Mutating a minibinder against a TetR family protein

A leucine on one of the target's helices lies where the binder's third and fourth helices meet the site side by side. The target is a TetR family regulatory protein from Bacillota, and its partner is a minibinder of 92 residues. None of these binders has been made or tested; all structures and binding effects are predicted.

Target sequence: MNKSESKYFATAARMDEAFLALLDKKNFAYITVKEICEVAGVNRSTFYLHYETMADLLSESVSHMNEQFLAHMEKDTDAFVTKLRDCPLDELYLITPEYLTPYLGYIEQHKRLFCTATENAAVLEMDKSYERMLRHVFTPILDRYGVPE

Starting binder: MSEEEKEKKKEEEEEEEKVFKFLAKLKDGDELIKLVKKIFKAGKSKGRWEFMKFVFKNLIKLAAILFKNDVPKEDVVEVLRVILKRVLRALK

The two are predicted to dock like this:
Amino acid sequence: MNKSESKYFATAARMDEAFLALLDKKNFAYITVKEICEVAGVNRSTFYLHYETMADLLSESVSHMNEQFLAHMEKDTDAFVTKLRDCPLDELYLITPEYLTPYLGYIEQHKRLFCTATENAAVLEMDKSYERMLRHVFTPILDRYGVPE
Amino acid sequence: MSEEEKEKKKEEEEEEEKVFKFLAKLKDGDELIKLVKKIFKAGKSKGRWEFMKFVFKNLIKLAAILFKNDVPKEDVVEVLRVILKRVLRALK
Repeated sequence: MNKSESKYFATAARMDEAFLALLDKKNFAYITVKEICEVAGVNRSTFYLHYETMADLLSESVSHMNEQFLAHMEKDTDAFVTKLRDCPLDELYLITPEYLTPYLGYIEQHKRLFCTATENAAVLEMDKSYERMLRHVFTPILDRYGVPE
Repeated sequence: MSEEEKEKKKEEEEEEEKVFKFLAKLKDGDELIKLVKKIFKAGKSKGRWEFMKFVFKNLIKLAAILFKNDVPKEDVVEVLRVILKRVLRALK
């Protein structure tokens, strides 16, 4: 990656960090490009090099969040399937504090972005990779509970 | 219905009542209760996969709102546990 590309991505990261910081303080509808630029330490032309609108920034931030969240789920999938096979039906490992806590920690860290994303529900339903991961995790559970297709 | 099945069902209903009482005390309690009822109603009207996508999305939303209401992680886990148990039982 050359110097120009590296600076481009570093600048995008600064604007994303500014966006997340502002989301902790107020509703997405009230966050402006001006505020993003002020917090990120960039001018407006820099913002418009990366995004056309605040909605584009939100979409990119949610996409990044979804990728990281899926990576957390994938990391434990084989261990999860093994424990699901071995546990009693009445004691599903999926709903134990041990299993849920790492994923809830991630949601807690990004709670306002998750809330904003679910209000724009299409974002969470859009990715084929996301769908494939959910099928992988939940198919063994549904099979054990006898849920028809 | 066996004695064990009756006792288990009663315990699950008591857990669900405790969750609704807990949610009712929160700032966004009305929104949370509506969301839980929406999840409980989702049953057999959707295909298996569309149902799981719906449930998963709304559980994430529920967790995020609970954290926005400063609910401790341990209590969020308990709420999600009770809801997911009810959802999976309804699929049988």

That leucine is target Leu104. Mutations always refer to the binder, and each variant is built on and compared with the current lead, the best design so far.

1. F67M and K73H replace Phe67, which rests against target Leu104, Ile107, Glu108 and Lys111, and Lys73, which only grazes the site. The complex is predicted to form less readily, so neither is kept. His73 hydrogen-bonds to target Glu108, but Met67 loses target Lys111. A flexible chain may cover this patch less well than a ring.

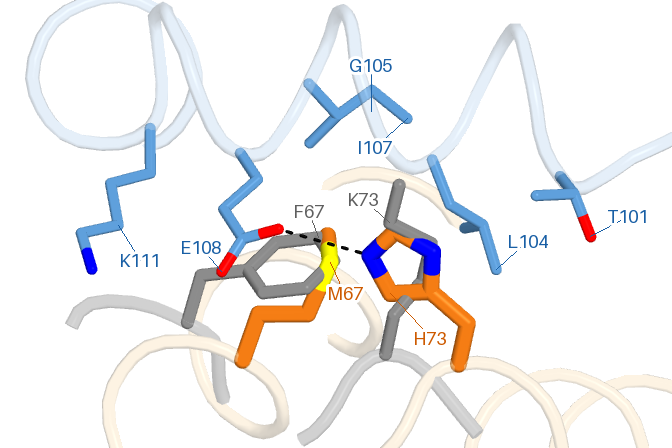
F67M and K73H near target Leu104, Glu108 and Lys111, with old side chains in gray, new ones in orange and target residues in blue. Dashes in these pictures mark polar contacts in a single prediction; a bond that most other predictions lack is treated as absent in the text.

2. F67I and L88I change the same ring and Leu88, which touches target Leu92 and Tyr145. This variant is predicted to underperform the current lead by a wide margin. Ile67 misses target Leu104 and Ile88 misses target Leu92, suggesting that hydrophobic character cannot substitute for shape.

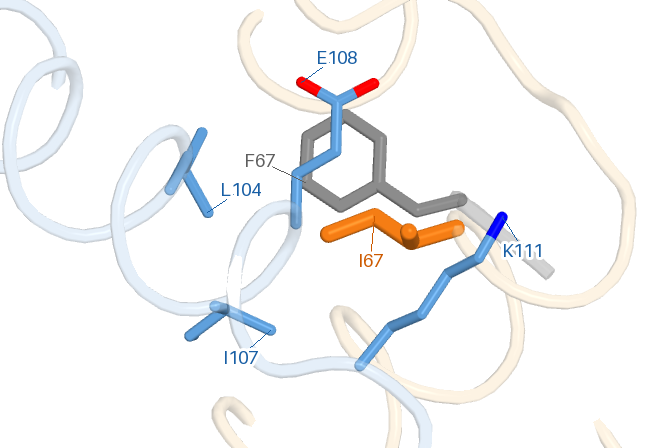
F67I beside target Leu104, Ile107, Glu108 and Lys111.

3. I60W enlarges Ile60, which lies against target Ile107 and Phe114, while F67R puts a charge in place of the ring. Predicted target engagement is reduced. Trp60 adds target Tyr130, and Arg67 forms a salt bridge with target Glu108. However, the arginine leaves the hydrophobic patch and approaches the like charge of target Lys111, probably a poor trade.

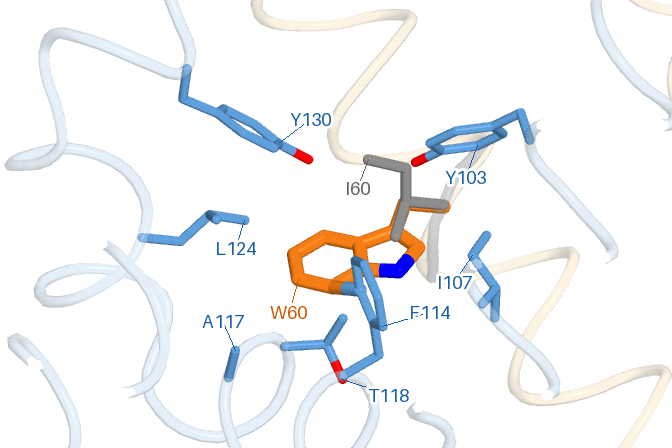
I60W among target Ile107, Phe114 and Tyr130.

4. F67I and V76D alter two residues that both touch target Leu104. The pair appears detrimental to predicted binding, and the starting design remains the current lead. Ile67 again misses that leucine, and Asp76 makes no lasting contact, so the cost plausibly comes from uncovering a nonpolar surface.

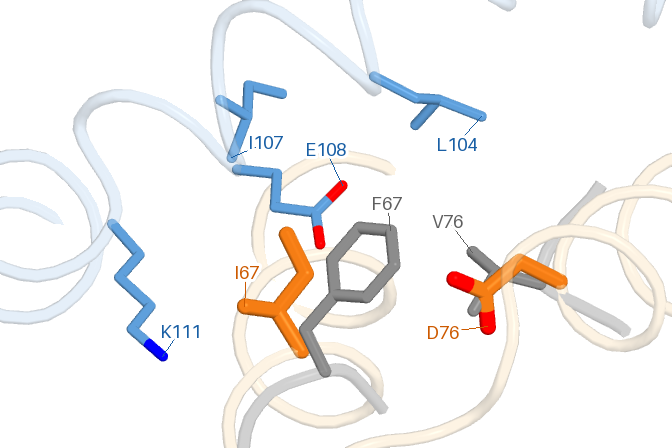
F67I and V76D near target Leu104 and Ile107.

5. R48K and L80F change the third and fourth helices. Arg48 pairs with target Asp143 and hydrogen-bonds to the backbone of target Thr139 and Val147, while Leu80 touches target Leu104. The complex is predicted to form more readily, and both mutations carry forward. Lys48 bonds instead to the backbone of target Pro148, and Phe80 stays on the leucine. The larger ring may fill space better, but neither mutation is tested alone.

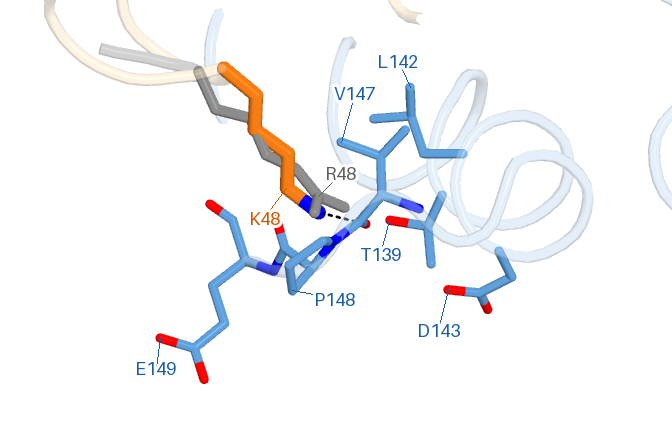
R48K near target Asp143, Val147 and Pro148.

6. W49E, A64L and K73R come together. Trp49 lies on target Leu134, Arg135 and Leu142, Ala64 faces target Phe114 and Cys115, and Lys73 meets target Thr101 and Glu108. In predicted binding, this variant falls far behind the current lead. Glu49 pairs with target Arg135 but sits near the negative target Glu131, Arg73 keeps the salt bridge to target Glu108, and the binder shifts. Leu64 touches more of the target, yet may wedge the helices apart.

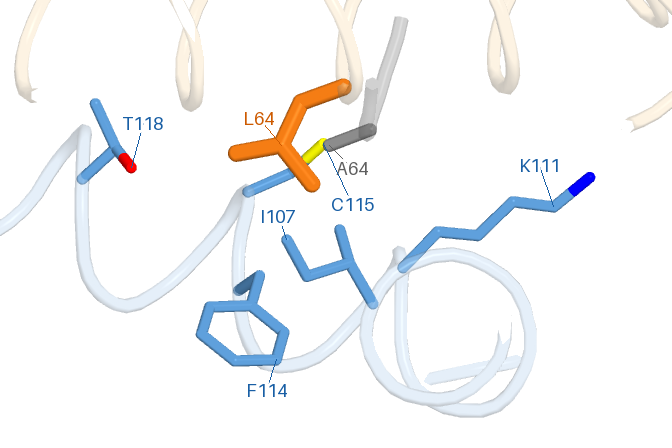
A64L facing target Ile107, Lys111, Phe114 and Cys115.

7. K73F removes the lysine paired with target Glu108, and F80I removes a ring from target Leu104. Predicted engagement is comparable, so the current lead stays. Phe73 settles on target Thr101, Leu104 and Gly105, and Ile80 still reaches the leucine. The new packing may offset what is given up.

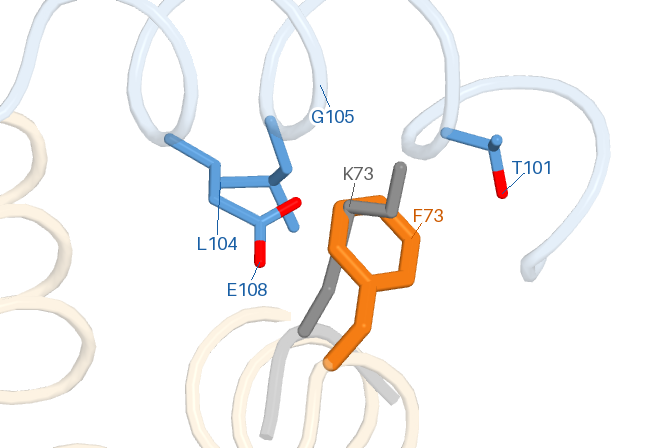
K73F beside target Thr101, Leu104, Gly105 and Glu108.

8. A64L enlarges the alanine facing target Phe114 and Cys115, and L88E replaces a leucine that now only brushes target Leu92, Ile95 and Tyr145. Together they appear strongly detrimental to modelled binding. Leu64 again adds target Ile107 and Lys111, while Glu88 finds no salt bridge. Crowding, a charge near nonpolar residues, or both could be responsible.

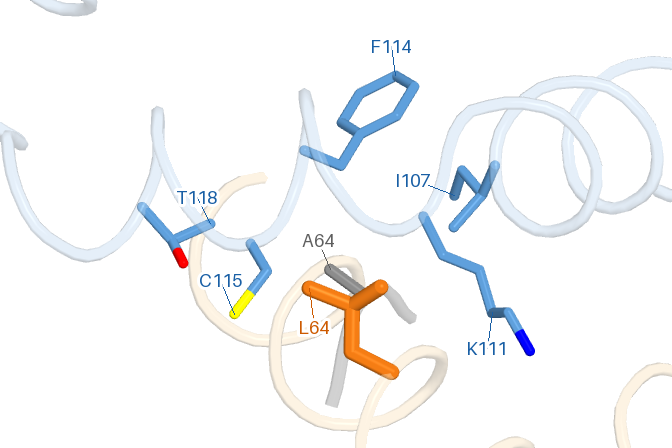
A64L among target Ile107, Phe114, Cys115 and Thr118.

9. F67L and L88I revisit the ring on target Leu104 and the leucine near target Tyr145. The complex is predicted to form far less readily. Ile88 contacts the tyrosine, but Leu67 loses target Leu104 and Lys111, again suggesting that an aliphatic side chain cannot span this patch.

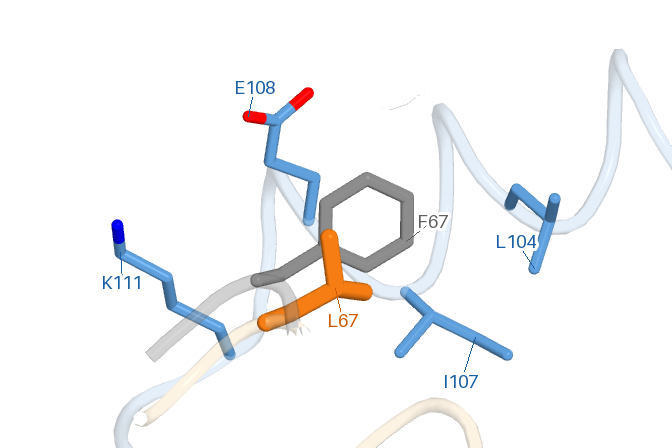
F67L beside target Leu104, Ile107, Glu108 and Lys111.

10. F56V shrinks Phe56, which touches target Tyr130, Met133 and Leu134, while F67M and K73H again change the residues around target Glu108. This variant is expected to underperform the current lead badly. Val56 reaches only target Leu134 and Phe138, Met67 loses target Ile107 and Lys111, and His73 trades a salt bridge for a hydrogen bond. Removing both rings probably leaves the interface underfilled.

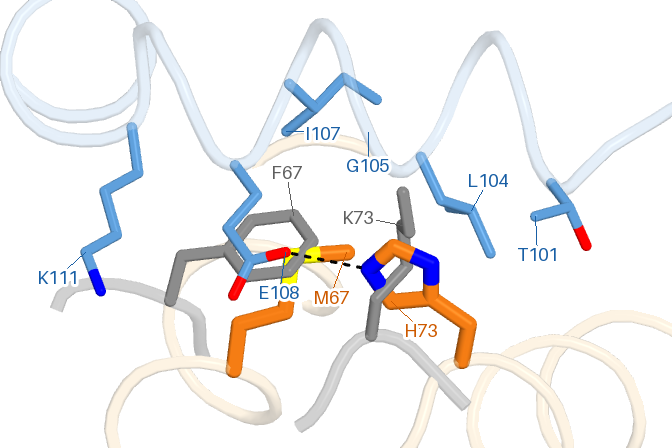
F67M and K73H near target Thr101, Leu104 and Glu108.

11. W49R, K53L and K68E redistribute charge along the third helix. Trp49 covers target Leu134, Arg135 and Leu142, Lys53 pairs with target Glu131, and Lys68 pairs with target Glu119. Predicted engagement improves, and all three join the current lead. The binder shifts, with Glu68 forming a salt bridge to target Arg112, Arg49 reaching target Val147 and Glu149, and Leu53 making no stable contact. The new charge pattern may suit the site overall, although Arg49 lies near the positive target Arg135.

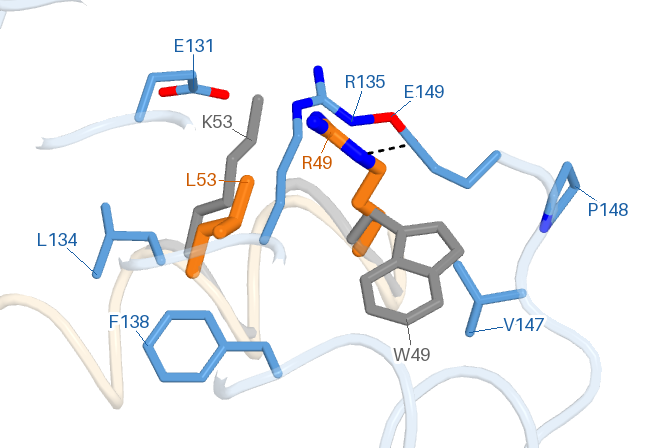
W49R and K53L near target Glu131, Arg135 and Glu149, with the old binder laid onto the new pose.

12. E50K changes a residue with no regular target contact, and F56M replaces a ring now resting on target Phe138 and Ile141. The pair appears beneficial to predicted binding and is kept. Lys50 also stays clear, while Met56 nestles among target Tyr130, Met133, Leu134 and Phe138. A long, flexible chain may suit this pocket, though a longer-range charge effect from Lys50 is possible.

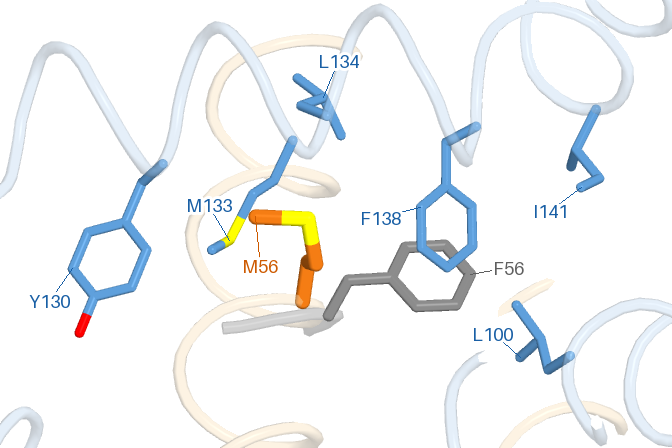
F56M among target Tyr130, Met133, Leu134 and Phe138.

13. R49W, V77G and F80I replace Arg49, now paired with target Glu131, Val77 on target Pro97, and Phe80 on target Leu100 and Leu104. The complex is predicted to form far less readily. Trp49 finds target Arg135, Leu142 and Glu149 but cannot make the salt bridge, and Gly77 and Ile80 hardly reach the target. Since F80I is tolerated in variant 7, the accompanying mutations or the shifted pose probably matter.

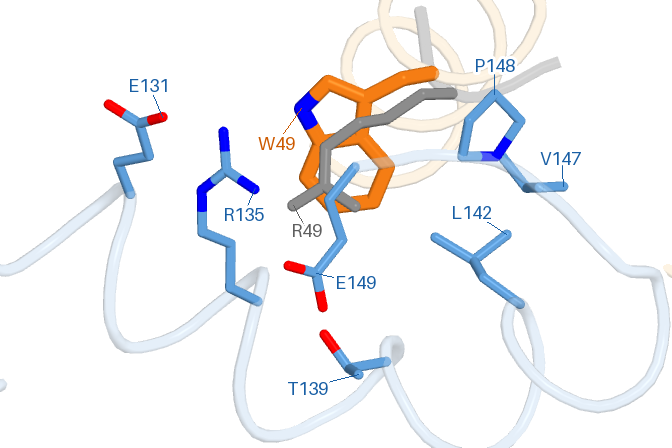
R49W near target Glu131, Arg135, Leu142 and Glu149.

14. K48H, L53M and L91A alter Lys48 on target Val147, Leu53 now on target Tyr130, Glu131 and Leu134, and Leu91 on target Tyr145. This variant trails the current lead by far in computed binding. His48 merely skims the surface, Met53 keeps only target Leu134, Ala91 loses contact, and binder Arg49 gives up its salt bridge. Several small losses may add up.

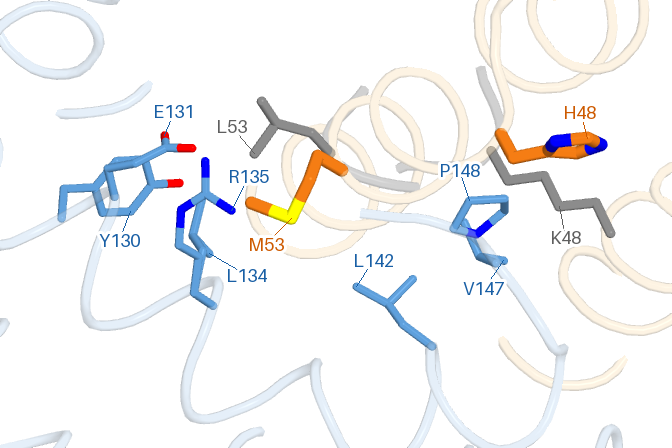
L53M and K48H near target Tyr130, Leu134 and Val147.

15. M52L and E68P replace Met52, which touches target Phe138 and Leu142, and Glu68, the partner of target Arg112. Predicted engagement is greatly reduced. Leu52 exchanges target Phe138 for Tyr145, and Pro68 loses the salt bridge. Proline also lacks the backbone NH used in helical hydrogen bonds, so it may distort the helix.

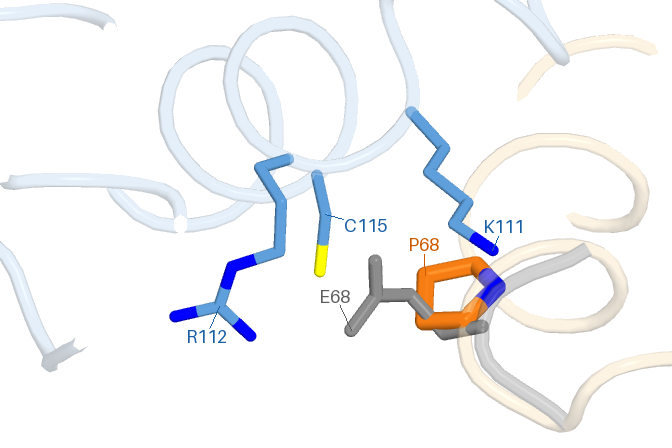
E68P beside target Lys111, Arg112 and Cys115.

16. A63G, D70S and K92E change Ala63 on target Ile107, Asp70 paired with target Lys111, and the binder's terminal Lys92 on target Tyr145. The set appears strongly detrimental to predicted binding. Glu92 keeps the tyrosine, but Gly63 scarcely reaches the isoleucine and Ser70 loses the salt bridge. These losses, along with glycine's tendency to loosen helices, are plausible causes.

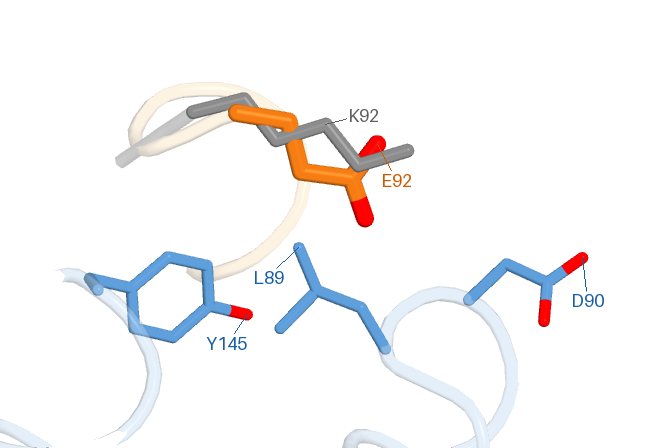
K92E near target Leu89, Asp90 and Tyr145.

The best design is variant 12, which carries R48K, W49R, E50K, K53L, F56M, K68E and L80F. It is predicted to bind far better than the starting design, and its interface is modelled with confidence.

Final binder: MSEEEKEKKKEEEEEEEKVFKFLAKLKDGDELIKLVKKIFKAGKSKGKRKFMLFVMKNLIKLAAILFENDVPKEDVVEVFRVILKRVLRALK

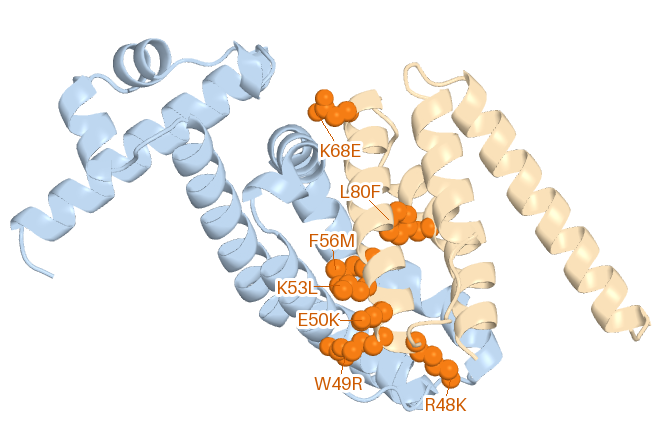
The final complex, with the target in pale blue, the binder in pale orange and side chains that differ from the start as orange spheres.

The predictions favor a hydrophobic face spread across the binder's third and fourth helices. Phe67 spans target Leu104 to Lys111, with Val76 and Phe80 also covering the leucine. Every variant replacing Phe67 fares worse, although each carries other mutations. Alanines at binder positions 63 and 64 suit the close approach to target Ile107, Phe114 and Cys115. Met52, Leu53 and Met56 fit the patch around target Tyr130, Leu134 and Phe138, while Leu88 and Leu91 meet target Tyr145.

Around this face, the predictions favor Lys48 by target Val147 and a set of matched charges: binder Arg49 with target Glu131, Glu68 with target Arg112, and Asp70 with target Lys111. Because the mutations come in groups, these individual preferences are inferences. On that footing, the predictions argue against losing the ring at binder position 67, adding bulk at 64, replacing the leucine at 88, putting charges against target Leu104, and introducing glycine or proline into the contacting helices.